# Side-chain swaps in a minibinder against QnrB4

The target is the pentapeptide repeat domain of QnrB4 from Escherichia coli: TFFNCDFSGADLSGTEFIGCQFYDRESQKGCNFSRANLKDAIFKSCDLSMADFRNINALGIEIRHCRAQGSDFRGASFMN

The starting binder is an 83-residue minibinder: GSSDKYRRPIIEIEADGIDFVIDILENLETGKVLMKVRAGDKPYVDFDISAEEALKLVNELFSEGVKRGDEEAFLEIIAKAQQ

Here is the predicted structure of the unmutated complex.
């Protein structure tokens, strides 16, 4: 469980998140991944609602079977 | 190796009860992208486009469709891109 987490700018390359709750229903806030390095990271069966994914390195990212209501991917680099 | 030629970000998410899929296969040698997108129970739509065009399209799909859980906006962006 990762309520209200700030991962902004973090190097999370190759990290695998399975079944993680990144959304806090009580506060209605998601986690901050802005500008993180998520190259080859994997999110499976996670609640990514309201998460900030702006300007991430998304090369090779996999996001599978995740909830992502309200998540923001503006500026994400899915390719070079 | 053939895996060294390609990069494949895959996005399969749900927002507001609607499933969205954005599957991107980039050929790193040519810069061409095969992009397959789907919203809800509608069929996949394929785009065979440049990496530059694909990046623009994926950012638009996220900013206007997926972020808001808006199937209609997502599909409208697809339809305009097919023109």
């Amino acid at each position: 469980t990762f309520f209200n987490c700030d991962f902004s700018g973090a190097d999370l390359s190759g990290t695998e998140f399975i079944g993680c709750q990144f959304y806090d229903r009580e506060s209605q806030k998601g986690c901050n991944f802005s500008r993180a390095n998520l190259k080859d990271a994997i999110f499976k069966s996670c609640d990514l609602s309201m998460a900030d994914f702006r300007n991430i390195n998304a090369l090779g990212i996999e996001i599978r079977h995740c909830r992502a209501q309200g998540s923001d991917f503006r500026g994400a680099s899915f390719m070079n | 190796g053939s895996s060294d030629k390609y990069r494949r970000p895959i996005i399969e998410i749900e927002a507001d009860g609607i499933d969205f899929v954005i599957d991107i296969l980039e050929n790193l040698e040519t810069g061409k992208v095969l992009m397959k997108v789907r919203a809800g129970d509608k069929p996949y739509v394929d785009f065979d486009i440049s990496a530059e065009e694909a990046l623009k399209l994926v950012n638009e799909l996220f900013s206007e469709g997926v972020k808001r859980g808006d199937e209609e906006a997502f599909l409208e962006i697809i339809a305009k891109a097919q023109q």

The site has two parts. The binder's first strand runs along an exposed edge of the target, where I10, E12 and E14 form backbone hydrogen bonds with the stretch from target I61 to A68. Beside this seam, the binder's sheet and first helix gather around a hydrophobic patch made of target F73, F78 and M79. Further along that helix, binder K67 meets the target loop at G70 and D72.

All the structures and outcomes described here are computed, and none has been measured in an experiment. Each mutant is built on the best design so far, the incumbent, and compared with it. Swaps are always in the binder.

## I24→M

This mutant outperforms the starting design in silico and becomes the incumbent. Position 24 lies on the second strand, where isoleucine and methionine both touch target F78 and M79. The difference shows up nearby: binder V33 now reaches target M79 and binder L55 reaches target F78, although binder A54 loses its contact. The longer, more flexible side chain probably lets the pocket settle better around the patch.

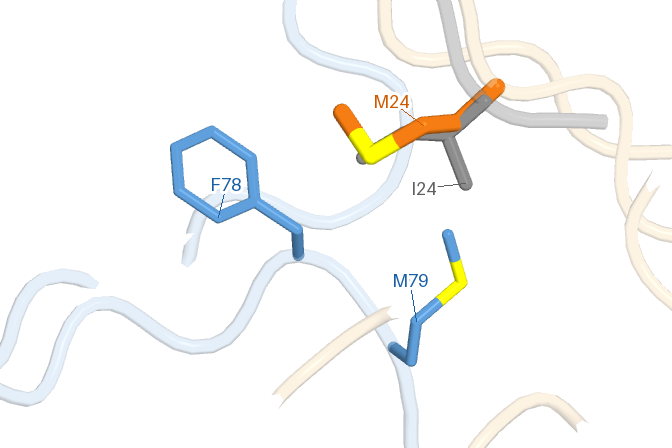
I24→M beside target F78 and M79, with the old side chain in gray, the new one in orange and target residues in blue. Here and below, any dashes link polar atoms that lie close in one sampled model; the description keeps to bonds found in a majority of the models.

## N59→Y

The swap is predicted to destabilize the complex, so N59 stays. From the helix, asparagine hydrogen-bonds to the backbone of target G75. Tyrosine bonds to the backbone of target A76 instead and lies against G75, A76 and F78. Meanwhile binder F62 loses target F78, and binder I11 loses target I63. The ring seems to make its contacts at the expense of existing packing.

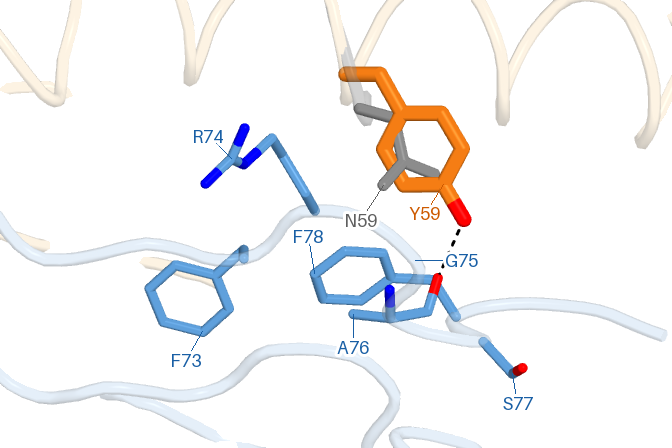
N59→Y with the target loop from F73 to F78.

## P9→V and L55→Q

Together these score above the incumbent, and both are carried forward. Valine on the first strand keeps proline's contact with target F78 and adds G60. On the helix, leucine only rested against target F78 and M79, whereas glutamine hydrogen-bonds to the backbone of A76, F78 and M79 while touching S77 and M79. Valine generally suits a strand better than proline, and an amide can satisfy exposed loop backbone, so either swap could be responsible.

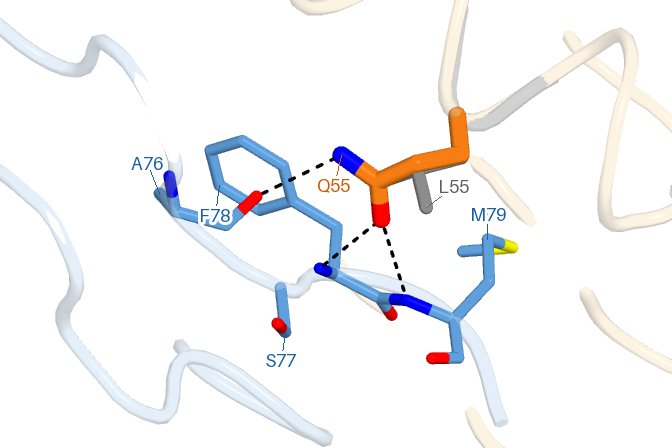
L55→Q with target A76, S77, F78 and M79.

## M24→V and Q55→V

This pair underperforms in silico by a wide margin and is dropped. Both valines still touch target M79, but position 24 no longer reaches target F78, and position 55 loses its hydrogen bonds to the loop. Binder A51 also comes away from target M79. Shortening both side chains probably leaves the pocket underfilled, a loss that new contacts along the first strand do not offset. The cost cannot be divided between the swaps.

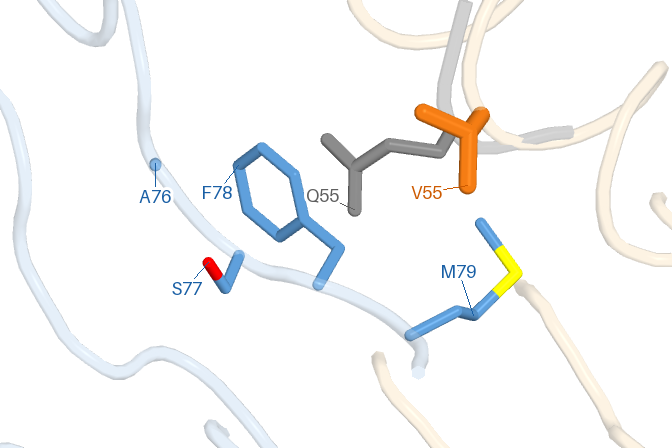
Q55→V against the target stretch from A76 to M79.

## Q55→M

Methionine scores level with the incumbent, which keeps Q55. The hydrogen bonds to the target loop disappear, leaving nonpolar contact with target F78 and M79, and binder E26 loses its contact with the latter. Glutamine's hydrogen bonds are therefore dispensable in the model, apparently because a flexible side chain of similar reach can compensate by packing.

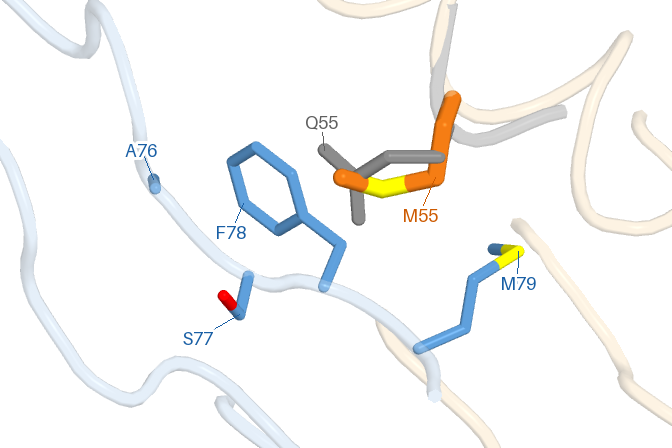
Q55→M beside target A76, S77, F78 and M79.

## A15→H and F62→K

The double mutant scores below the incumbent, and neither swap is kept. Histidine on the first strand gains a hydrogen bond to target Q69, which alanine only grazed. Lysine on the helix retains target F73 but gives up F78. Elsewhere, binder V9 loses target F78, and binder E14 loses its backbone bond to target A68. A charge beside the hydrophobic patch is a plausible liability, but so is the disturbed strand pairing.

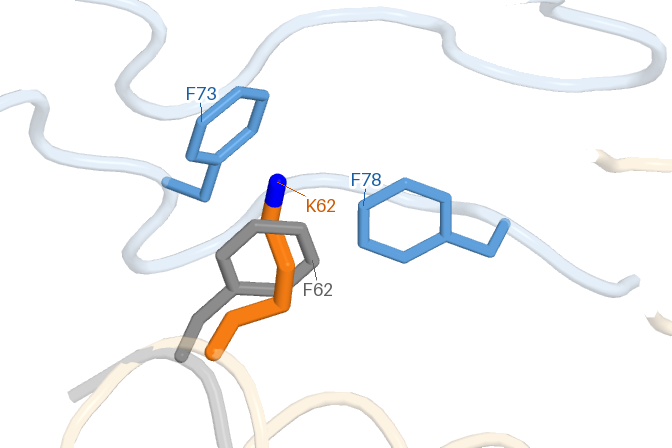
F62→K with target F73 and F78.

## E26→K

Reversing this second-strand charge leaves predicted stability about where it was, and E26 remains. Glutamate lies against target M79, while lysine hydrogen-bonds to that residue's backbone. Binder A51 and A54 lose touch with the same methionine as binder V9 picks it up. The changes appear to cancel, with no clear preference for either charge.

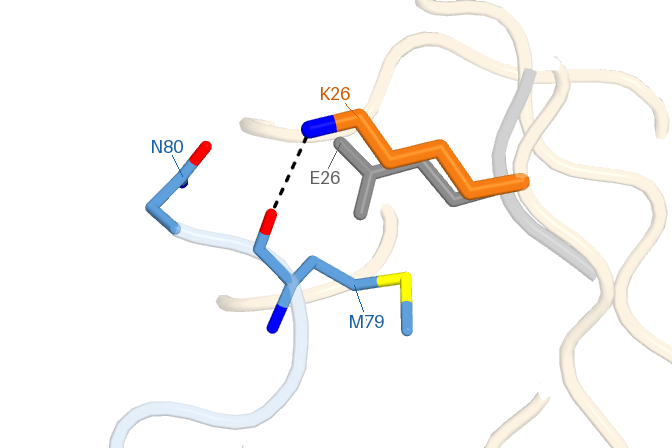
E26→K near target M79 and N80.

## F62→M

This swap is predicted to stabilize the complex and joins the incumbent. Phenylalanine touched target F73 and F78, whereas methionine touches only F73, and nothing is gained elsewhere. The contacts do not explain the improvement, though a flexible nonpolar chain may simply fit more easily. Since lysine here also kept only target F73, losing the contact from position 62 to F78 is unlikely to explain that earlier setback by itself.

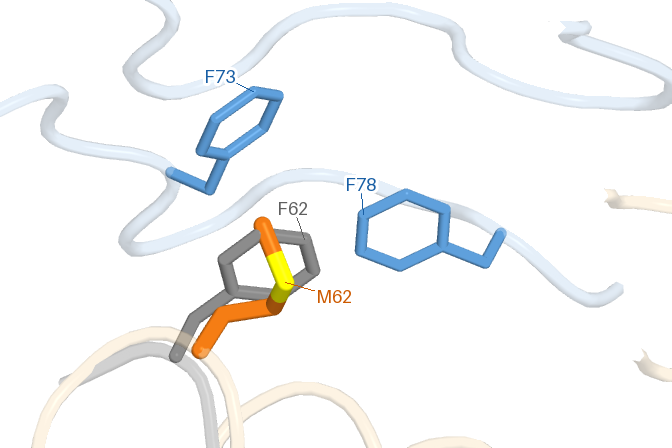
F62→M next to target F73 and F78.

## Q55→N and K67→Q

The mutant neither outperforms nor underperforms in silico, so the incumbent stands. Asparagine keeps hydrogen bonds to the backbone of target F78 and M79 but misses A76. Glutamine at 67 preserves the backbone bond to target G70, shedding both the salt bridge to D72 and the nearby like charge of R74. Losing an attraction and a repulsion together may be roughly neutral, although the accompanying swap clouds that reading.

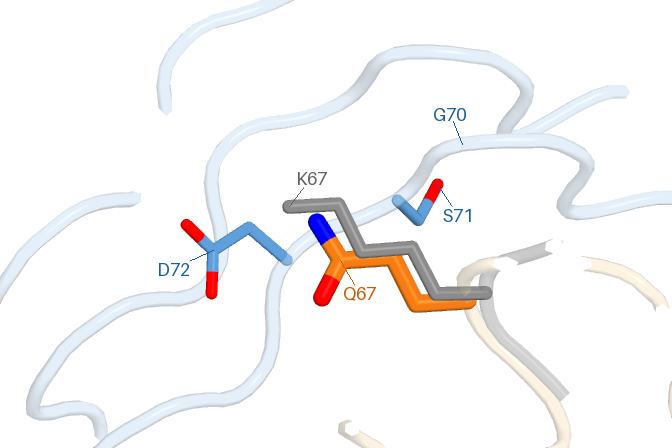
K67→Q with target G70, S71 and D72.

## A54→M

Methionine at this helix position underperforms in silico, and alanine is retained. Either residue touches target M79. With the larger one, however, binder M24 loses target F78 and M79, and binder V33 also loses its contact. The added bulk probably crowds out neighbours that were already lining the pocket.

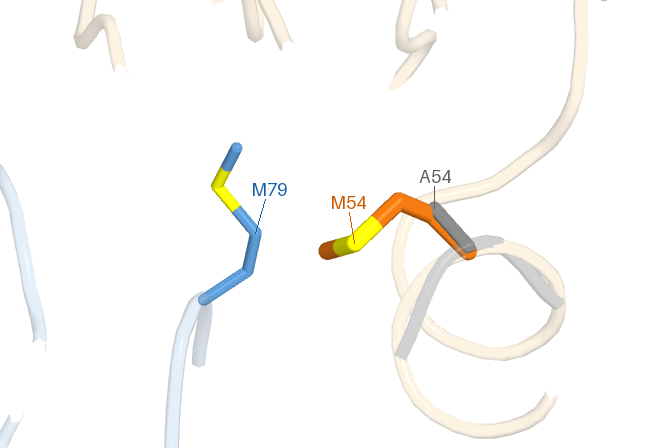
A54→M beside target M79.

## D16→N and V21→F

These swaps score about the same as the incumbent and are not adopted. Loop residue 16 bonds to target Q69 through its own backbone, which asparagine does just as aspartate did. Position 21, on the second strand, has no lasting contact with the target as either valine or phenylalanine. Some contacts shift along the first strand, but neither edited side chain appears to contribute much directly.

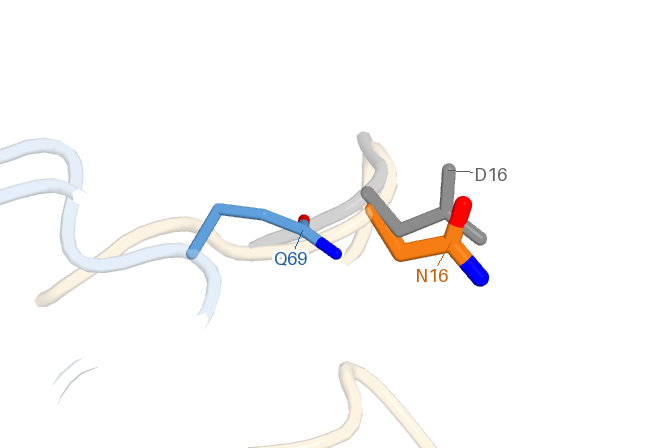
D16→N with target Q69.

## Q55→W

Tryptophan is predicted to destabilize the complex, so glutamine stays. The ring touches target M79 but makes none of glutamine's hydrogen bonds to the loop. Binder M62 gains target F78 as binder M24 loses it, and binder K67 loses its backbone bond to target G70. Methionine at 55 gave up the loop hydrogen bonds without penalty, so the likelier problem is a rigid, bulky ring shifting the helix against the target.

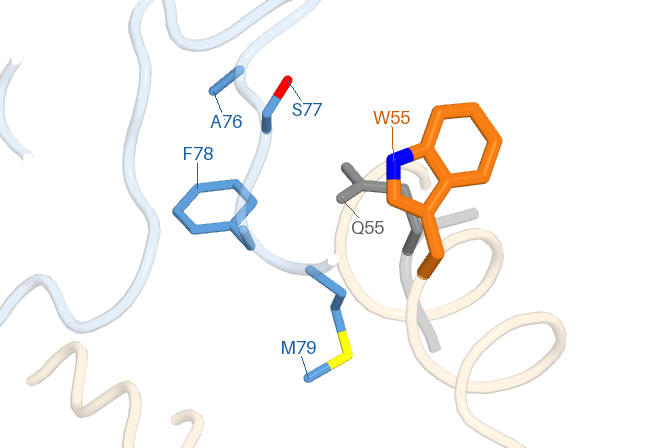
Q55→W against target A76, S77, F78 and M79.

## I10→V

Trimming this side chain makes no appreciable difference in silico, and I10 is kept. Valine preserves the backbone bonds to target I61 and I63 and the contact with R64, losing only E62. Both residues are β-branched and favor strands, which suggests that holding the backbone in register matters more here than the extra methyl group.

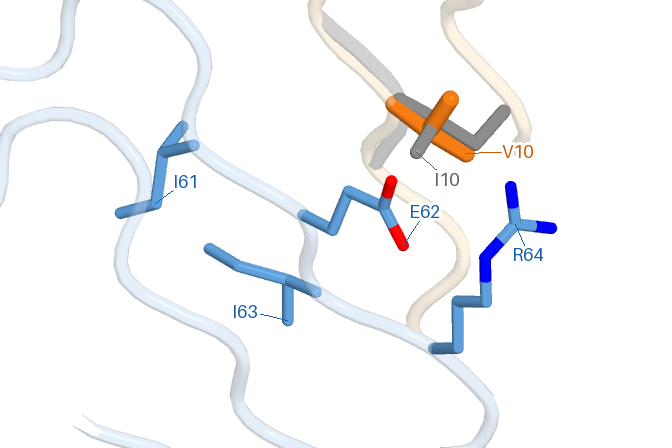
I10→V along target I61, E62, I63 and R64.

## V9→M and D16→N

This combination scores slightly below the incumbent and is set aside. Valine at this stage touches only target G60, and methionine extends to L59 and M79 as well. Residue 16 again keeps its backbone bond to target Q69. Because D16→N appeared earlier in a neutral pair, suspicion falls tentatively on methionine, perhaps for its weaker strand preference. The added contacts do not account for the dip.

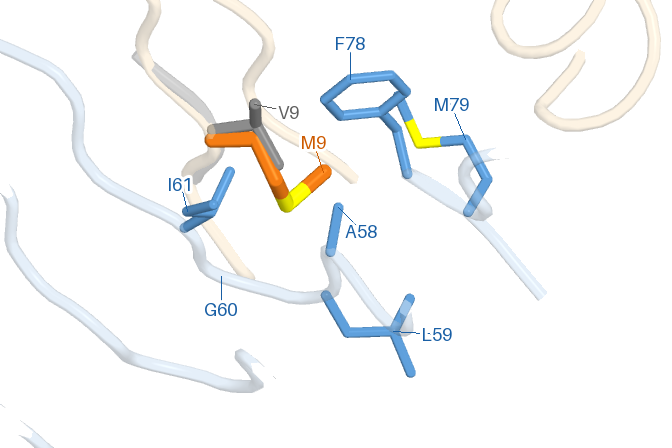
V9→M with target A58 to I61, F78 and M79.

## E26→L

Leucine scores on a par with glutamate, leaving the incumbent unchanged. It only brushes target M79, against which glutamate sat more fully. Binder V9 gains that methionine, and binder R7 forms a salt bridge with target D40. With acidic, basic and nonpolar residues faring alike, position 26 looks like a tolerant spot on the pocket's rim.

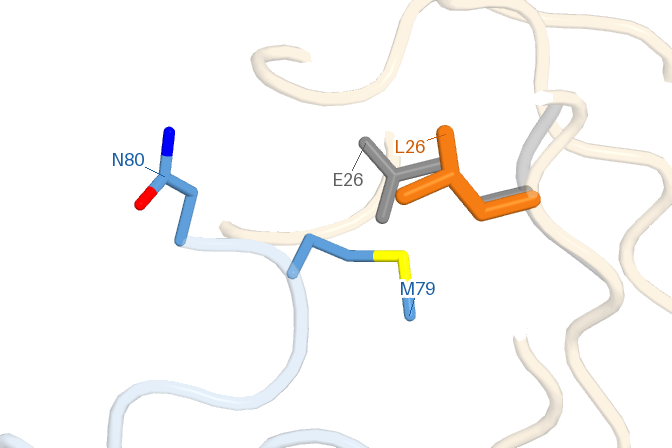
E26→L near target M79 and N80.

## E14→L and A15→Q

The pair is predicted neither to stabilize nor to destabilize the complex, and it is not carried forward. Leucine keeps the backbone bond to target C66 but loses the one to A68 and the salt bridge with R67. Glutamine adds hydrogen bonds to the backbone of target A68 and Q69. Binder D16 trades its bond to target Q69 for a salt bridge with R67, while binder K67 loses its bridge to target D72. This end of the seam seems able to rearrange its polar contacts at little cost.

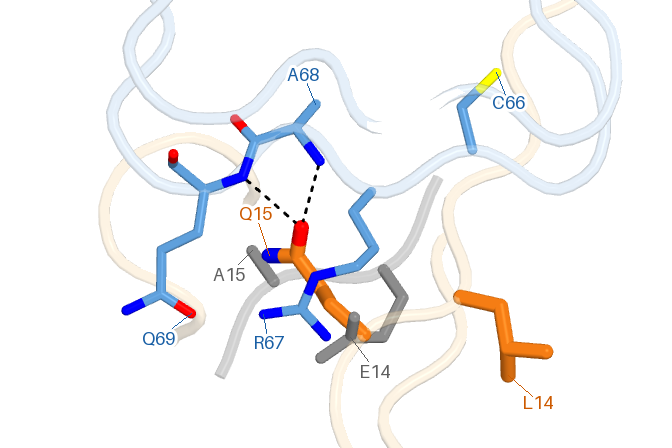
E14→L and A15→Q with target C66, R67, A68 and Q69.

## I13→V and N59→E

This mutant outperforms the incumbent in silico and replaces it. Valine on the first strand touches target C66 and A68, just as isoleucine did. On the helix, asparagine by now only skims target F73, A76 and F78, and glutamate is similarly loose against G75 and A76. The contacts offer no clear explanation. Glutamate's greater helix propensity or an easier fit for valine could contribute, but neither swap is tested alone.

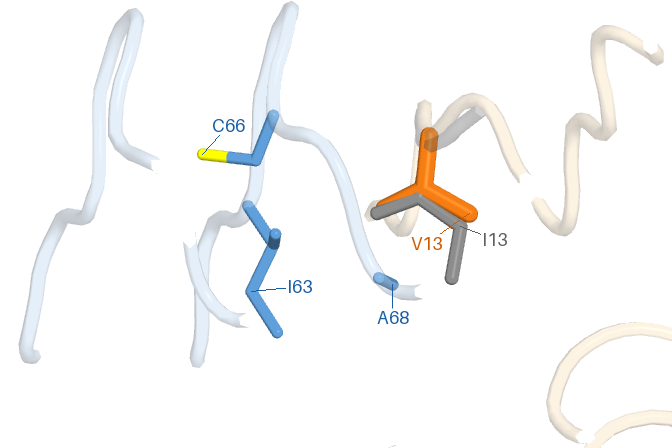
I13→V with target I63, C66 and A68.

## The design with P9→V, I13→V, I24→M, L55→Q, N59→E and F62→M

The best design of the series scores far above the start, and its interface is predicted with confidence. Its sequence is: GSSDKYRRVIIEVEADGIDFVIDMLENLETGKVLMKVRAGDKPYVDFDISAEEAQKLVEELMSEGVKRGDEEAFLEIIAKAQQ

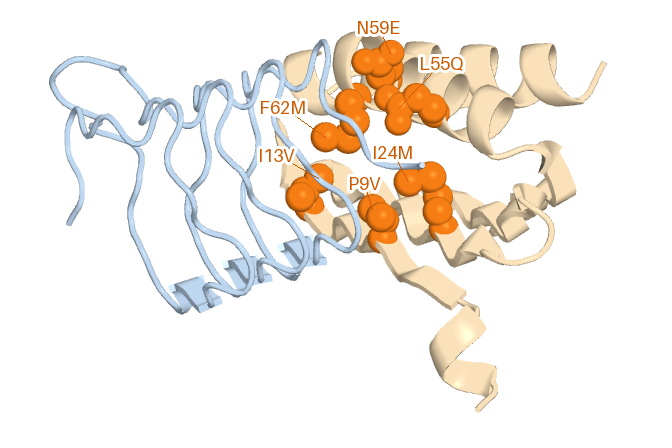
The whole final complex, with the target in pale blue, the binder in pale orange and side chains that differ from the start as orange spheres.

## What the target wants from a binder

The predictions favor a binder strand paired with the target edge from I61 to A68 through the backbones of binder positions 10, 12 and 14. In the best design, β-branched residues occupy binder positions 9, 10, 11 and 13, and isoleucine or valine serves at 10. The polar contacts of binder positions 14 to 16 and 67 appear negotiable, and position 26 accepts varied chemistry.

Around target F73, F78 and M79, the predictions favor side chains with reach and flexibility. Methionine at binder positions 24 and 62 has the clearest support, since each helps as a single swap. Binder position 55 can address the loop backbone with an amide or pack against it with methionine, while 54 does better as alanine than as methionine. Glutamate at 59 is favored in company with valine at 13.

The changes to avoid are large aromatics at binder positions 55 and 59, extra bulk at 54, and shortening 24 and 55 to valine together. Lysine at 62 is also suspect, though it appears only alongside histidine at 15. Across these models, a side chain's new contacts tend to be worth little when they cost its neighbours their hold on the target.